Biochemist: The target is a transposase IS200-like domain-containing protein from Bacteroidales.

Its sequence: MQTFSHPKFNHEIYGMSNTYTKIFLHIIFAVKGRESLLPPTIRNRVHAYIAETLRRLGHHPIKVGGVQNHVHILVDYSPSQSIPEMVRDTKASTTKFINSQRFIPFLFAWQRGYACFSHSPSQIPDVKSYVEHQNEHHNNMSLRDEIVKLYTRYGIEYNEEYIFEDHTN

The starting minibinder: DEITLRQISDDPNKEFFAFIYDPNGKKEMKEMNKKELLALLPTLSPKTKIYIFIDGTLRRYVPQ

All structures and binding changes here are computed predictions, not measurements.

For the first step, suppose I say that Y51E in the binder would impair recognition of the target. True?

Structural biologist: Not true; predicted recognition improves greatly. Tyr51, on the binder's third strand, rests against the target's Arg55 and hydrogen-bonds to it. Glutamate stays against that arginine and forms a salt bridge. Pairing opposite charges plausibly explains the gain, even though the binder's Tyr21 loses its packing against target Glu52. This design becomes the reference, the one we build on and compare with.

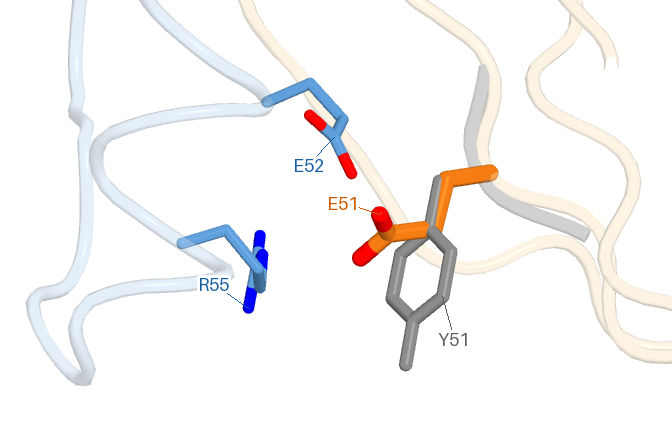
Y51E beside target Glu52 and Arg55, with the old side chain gray, the new one orange and target residues blue. Throughout, dashed lines are the polar contacts of just the one model drawn; the description keeps to bonds found in a majority of the models.

Biochemist: I'm thinking about K27P, M29L and E51Y together. Worth it?

Structural biologist: Probably, yes; a gain in binding is predicted. In a binder loop, Lys27 pairs with target Glu52 but lies near the like-charged Arg56, and proline removes both interactions. On the second strand, Leu29 keeps methionine's contact with target Phe97, trades Arg45 for Phe4, and makes a backbone hydrogen bond with Gln2. The restored Tyr51 exchanges the salt bridge for its original hydrogen bond, while binder Phe19 and Tyr21 gain packing against target Tyr49 and Glu52, respectively. No single mutation can take the credit, and all three enter the reference.

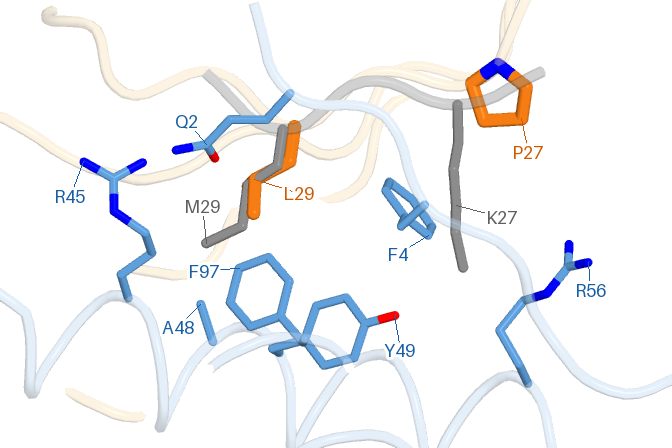
M29L and K27P with target Gln2, Phe4, Arg45, Tyr49, Arg56 and Phe97.

Biochemist: I'm tempted to drop F17Y. Would I miss a better binder?

Structural biologist: No, drop it; predicted binding declines sharply. On the binder's first strand, either ring lies against target Asn44, Arg45 and Ala48. With tyrosine, however, the binder shifts and its Glu31 loses a salt bridge to target Arg45. The added hydroxyl may be hard to accommodate in the original arrangement.

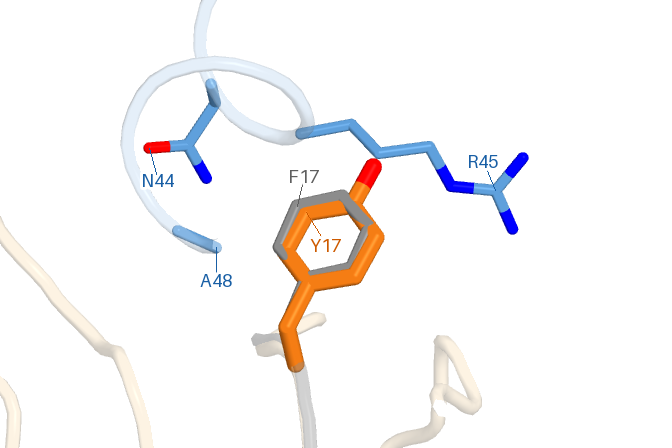
F17Y with target Asn44, Arg45 and Ala48.

Biochemist: Does L29P leave the predicted affinity intact?

Structural biologist: No, it drops steeply. The binder's Leu29 touches target Phe4 and Phe97 and bonds to the backbone of Gln2. Proline keeps Phe97 but exchanges the others for Tyr49 and a backbone hydrogen bond to Arg45. It lacks an amide hydrogen and fits poorly in strands, so distortion of the second strand is a likely cause. Leucine stays.

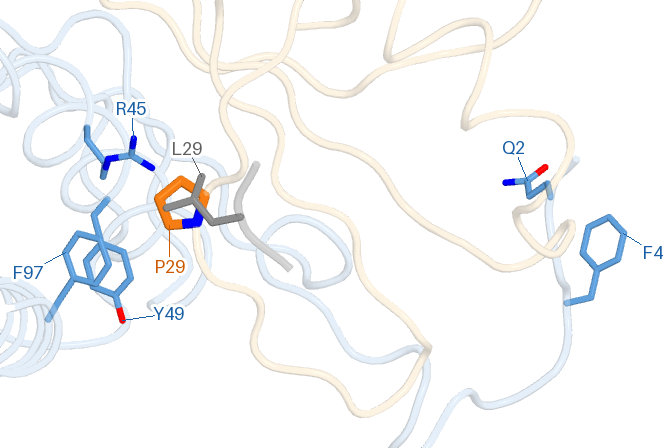
L29P among target Gln2, Phe4, Arg45, Tyr49 and Phe97.

Biochemist: L58I would impair recognition. True?

Structural biologist: Not true; modelled recognition holds steady. Leu58, on the binder's fourth strand, touches target Ala51, Glu52, Arg55 and Pro61. Isoleucine reaches only Ala51 and Glu52, which suggests that a similarly sized hydrophobic group covering that patch is enough. With nothing gained, the reference keeps leucine.

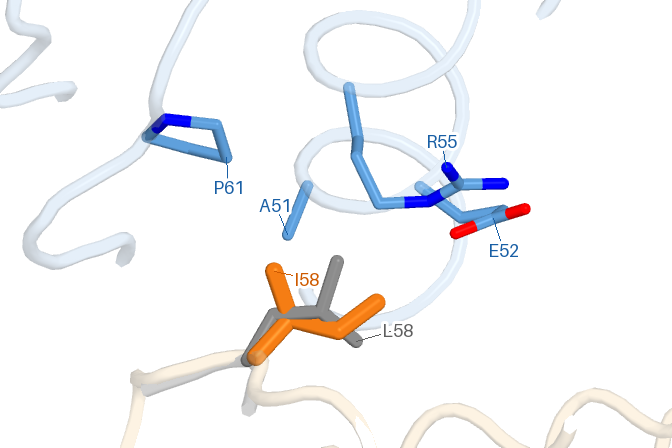
L58I with target Ala51, Glu52, Arg55 and Pro61.

Biochemist: Is F19M worth making?

Structural biologist: Probably not; binding is predicted to fall a long way. From the binder's first strand, Phe19 spreads across target Phe4, Ala48, Tyr49 and Glu52. Methionine meets only Ala51 and Glu52, and the binder sits differently. Its Tyr21 lets go of target Glu52, and its Leu29 slides from target Phe97 to Tyr49. The broad, rigid ring seems to seat the interface in a way a flexible chain cannot.

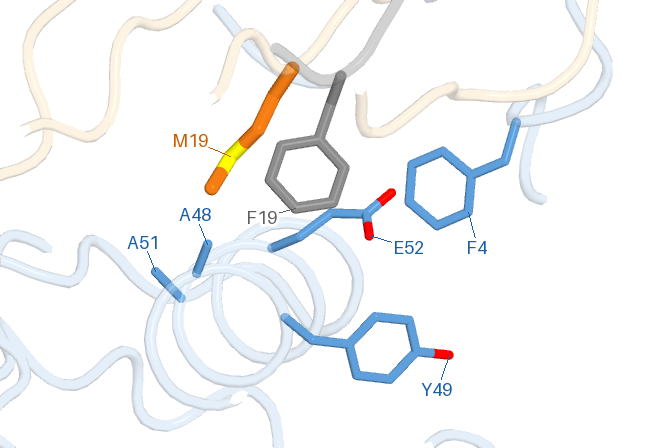
F19M with target Phe4, Ala48, Tyr49, Ala51 and Glu52.

Biochemist: If I skip Y51F, am I passing up a better binder?

Structural biologist: No, it is expected to bind about the same. Phenylalanine still leans on target Arg55 but lacks the hydroxyl that hydrogen-bonds to it. That bond apparently adds little while the ring remains. The reference keeps Tyr51.

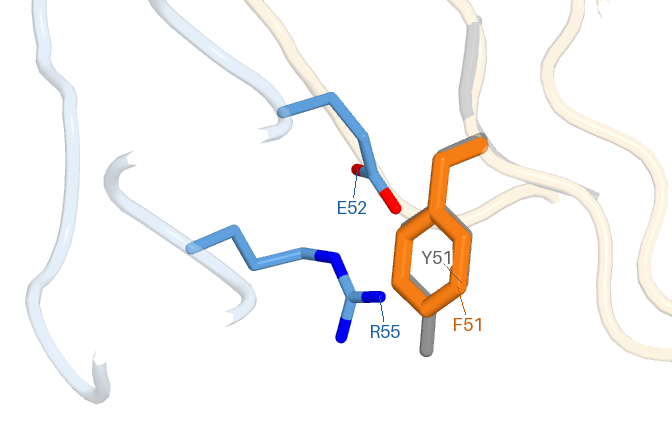
Y51F beside target Glu52 and Arg55.

Biochemist: Does affinity hold up with F19N?

Structural biologist: No, computed affinity drops heavily. A small polar amide replaces the binder ring that covers target Phe4, Ala48, Tyr49 and Glu52. This variant cannot be placed reliably, so its contacts are unknown. Taken with the methionine result, it suggests that position 19 needs a large aromatic surface.

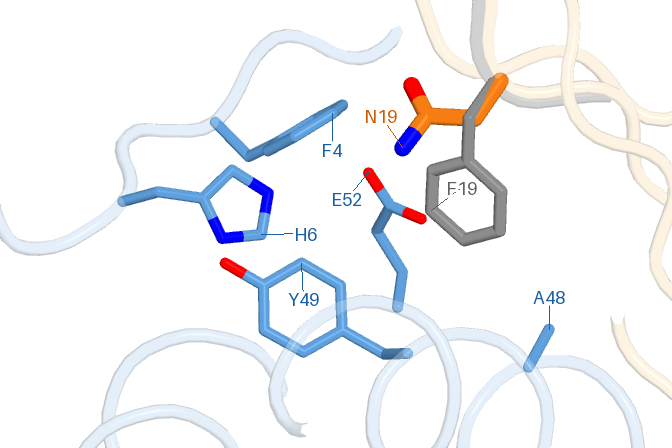
F19N laid onto the reference pose, with target Phe4, His6, Ala48, Tyr49 and Glu52.

Biochemist: True or false: P27V would impair recognition.

Structural biologist: False; predicted recognition is essentially unchanged. The binder's Pro27 only grazes target Thr3 and Phe4, and valine makes no lasting contact. Neither residue seems to contribute much from this loop, and proline remains.

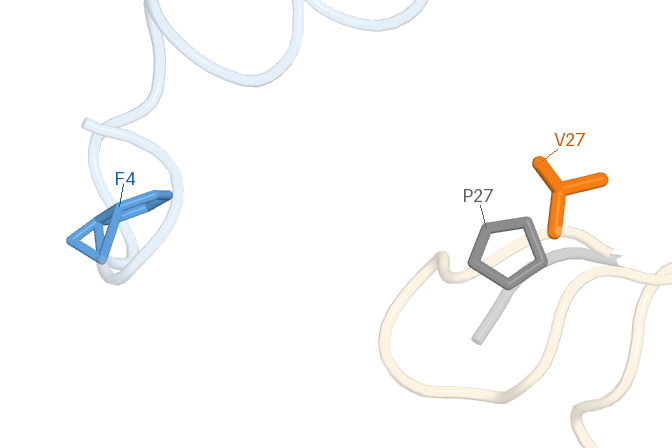
P27V with target Phe4.

Biochemist: What about Y21A for the next step? Worthwhile?

Structural biologist: Probably not; a large loss of binding is predicted. Tyr21, on the binder's first strand, lies against target Glu52 and hydrogen-bonds to it. Alanine's methyl group has neither the reach nor a hydrogen-bond donor, and the variant has no dependable placement. Removing ring and hydroxyl together leaves open which matters more.

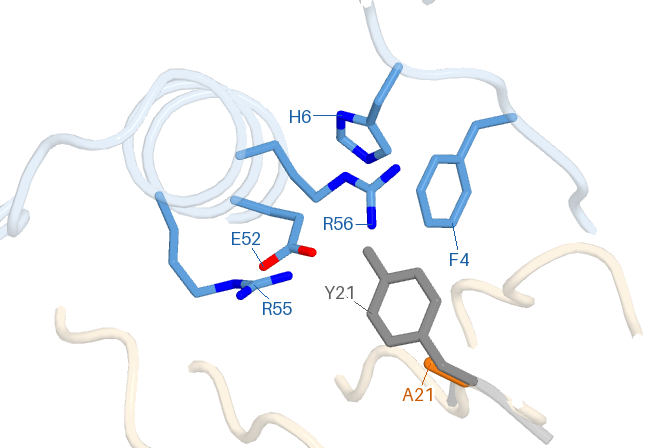
Y21A laid onto the reference pose, with target Phe4, His6, Glu52, Arg55 and Arg56.

Biochemist: Would leaving out F17W cost me a better binder?

Structural biologist: No, predicted binding is about level. Tryptophan covers target Asn44, Arg45 and Ala48 just as phenylalanine does. The binder's Phe53 gains contact with target Asn44, while its Glu31 loses the salt bridge to Arg45, and these changes may offset each other. There is room for a bigger ring, but the reference retains Phe17.

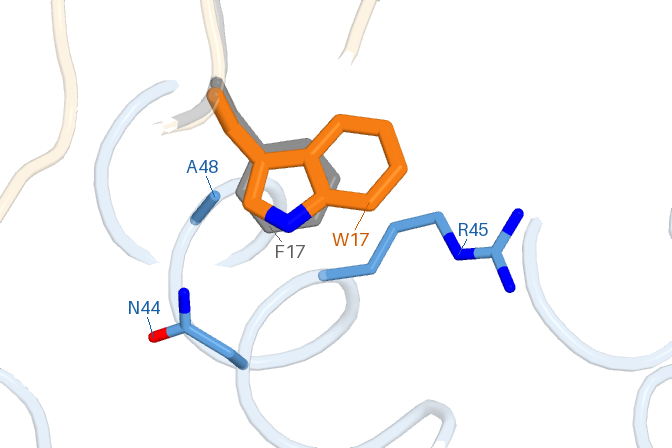
F17W with target Asn44, Arg45 and Ala48.

Biochemist: Do E28K, L29M and T57D together leave affinity intact?

Structural biologist: Yes, computed affinity is intact. On the binder's second strand, Lys28 gives up glutamate's faint contact with target Gln2 and Phe4. Met29 also loses those partners, keeping Phe97 and adding Arg45. On the fourth strand, Thr57 hydrogen-bonds to target Lys63 and the backbone of Ile62, whereas aspartate rests against Lys63 in a salt bridge. Binder Phe19 also loses target Tyr49. The new charge pair might balance the losses, but the effects cannot be separated. None of the three is carried forward.

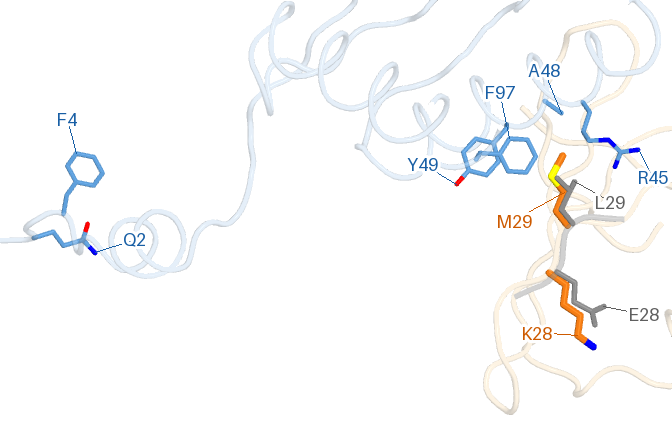
L29M and E28K with target Gln2, Phe4, Arg45, Ala48, Tyr49 and Phe97.

Biochemist: Suppose I claim that D55Y would impair recognition. Is that true?

Structural biologist: True; predicted recognition is badly impaired. Asp55 sits in the binder loop between the third and fourth strands and makes a backbone hydrogen bond to target Lys63. The tyrosine variant has no trustworthy position on the target. Aspartate often stabilizes tight turns, and its charge suits a nearby lysine, so either property may be what is missed.

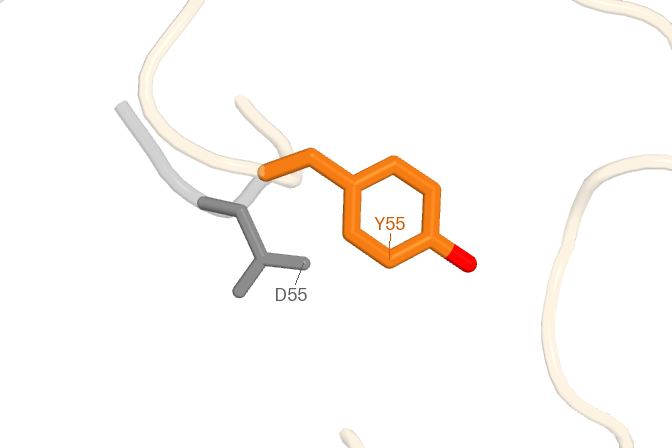
D55Y laid onto the reference pose, with no target residue close enough to draw.

Biochemist: I'm considering E15K. Is it worth it?

Structural biologist: Probably, yes; binding is predicted to improve. Position 15 lies in a binder loop, and neither glutamate nor lysine keeps up any contact with the target, so the contacts do not explain the gain. A longer-range effect of reversing the charge is only a guess. Lys15 joins the reference.

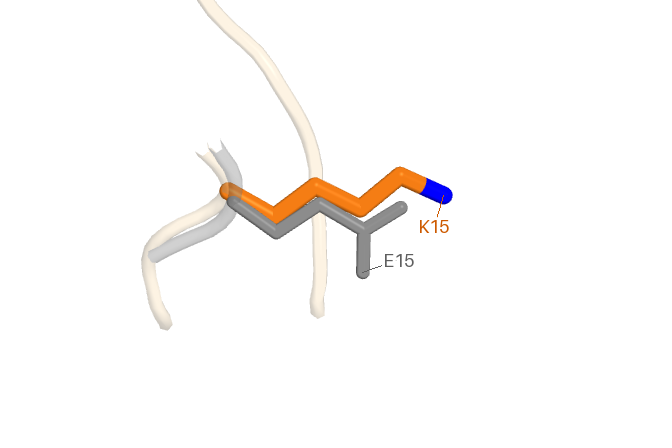
E15K, with no target residue near enough to be shown.

Biochemist: Say I drop the combination of F17Y, N24E and L29I. Do I miss a better binder?

Structural biologist: No, let it go; predicted binding declines. The binder's Tyr17 keeps the ring's contacts and adds a hydrogen bond to target Arg45, but binder Glu31 again loses its salt bridge to that arginine. Ile29 touches target Tyr49 where leucine touches Phe97, and loop position 24 has no persistent contact before or after. The loss echoes F17Y alone, though this step cannot assign it to one mutation.

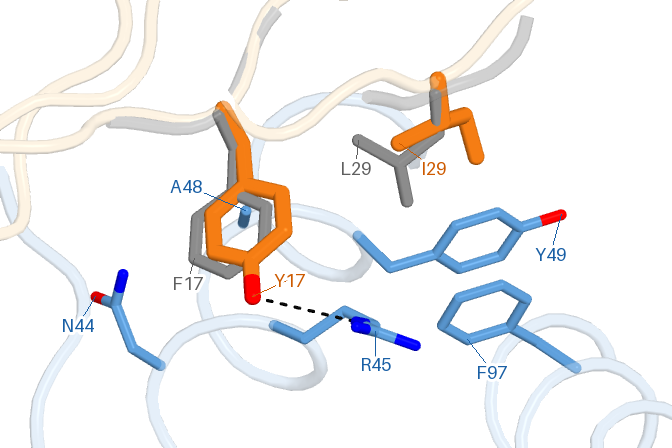
F17Y and L29I with target Asn44, Arg45, Ala48, Tyr49 and Phe97.

Biochemist: Is affinity preserved with L58Y?

Structural biologist: No, it is predicted to plunge. In the current reference, Leu58 fits against target Ala51, Glu52 and Arg55, and with tyrosine no reliable arrangement emerges. Since isoleucine is tolerated, the likely problem is that a long ring with a polar tip does not fit this space.

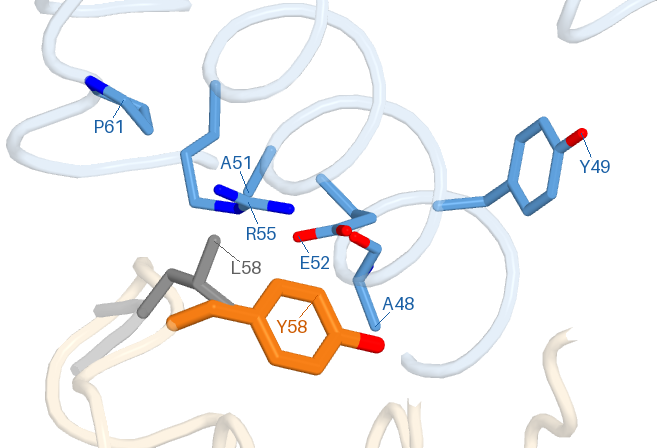
L58Y laid onto the reference pose, with target Ala48, Tyr49, Ala51, Glu52, Arg55 and Pro61.

Biochemist: Combining L29Y, Y51D and G56W would impair recognition. True?

Structural biologist: True, and the predicted loss is large. Binder residue 29 moves from target Phe97 to Tyr49. Asp51 replaces tyrosine's contacts with a salt bridge to target Arg55, but sits near the negative Glu52. In the binder loop, Trp56 keeps glycine's backbone hydrogen bond with target Val64 and adds packing against Val64 and Glu132.

Elsewhere, binder Arg60 approaches the like-charged target Arg55, and binder Phe17 and Thr57 lose their contacts with target Asn44 and Ile62, respectively. Charge repulsion and strain from replacing a loop glycine are both plausible, but neither is isolated. The reference stands.

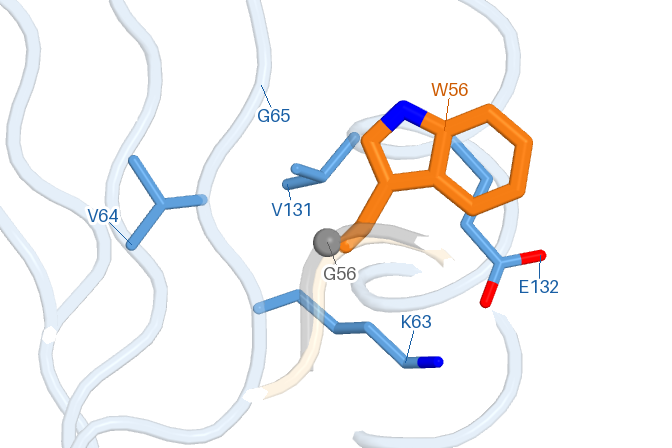
G56W with target Lys63, Val64, Gly65, Val131 and Glu132.

Biochemist: Which design comes out best overall?

Structural biologist: The one carrying E15K, K27P and M29L, with position 51 back at tyrosine. It is predicted to bind far better than the start, and its interface is modelled with confidence.

Its sequence: DEITLRQISDDPNKKFFAFIYDPNGKPELKEMNKKELLALLPTLSPKTKIYIFIDGTLRRYVPQ

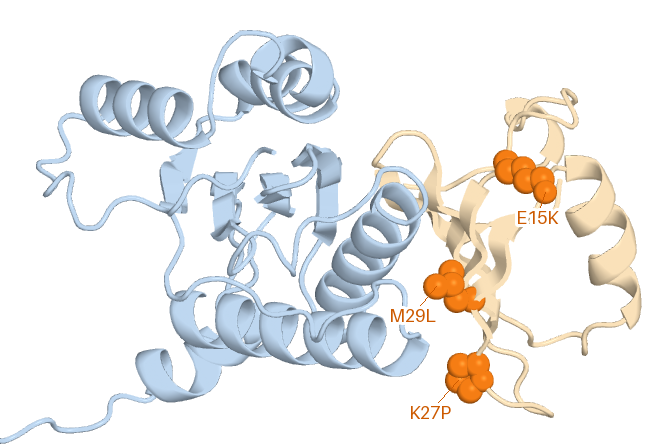
The final complex, with the target pale blue, the binder pale orange and side chains that differ from the start as orange spheres.

Biochemist: So what does this target want from a binder?

Structural biologist: The predictions favor a sheet that lays aromatic side chains along the target's helical surface from Asn44 to Arg55. On the binder, that means phenylalanine at 19, tyrosine at 21 facing target Glu52, and phenylalanine or tryptophan at 17. Binder Phe53 covers target His47, Ala48 and Ala51, and binder Glu31 pairs with target Arg45, though neither is tested by mutation.

Binder position 58 suits leucine or isoleucine. Position 51, facing target Arg55, accepts tyrosine or phenylalanine, and glutamate there gives a large predicted gain in the starting design. The favored designs keep Asp55, Gly56 and Thr57 hydrogen-bonded to the target strand from Ile62 to Val64. The best also has Leu29 against target Phe97, along with Pro27 and Lys15.

The predictions argue against shrinking the binder's rings at 19 or 21, putting proline into the strand at 29, or placing tyrosine at 17, 55 or 58.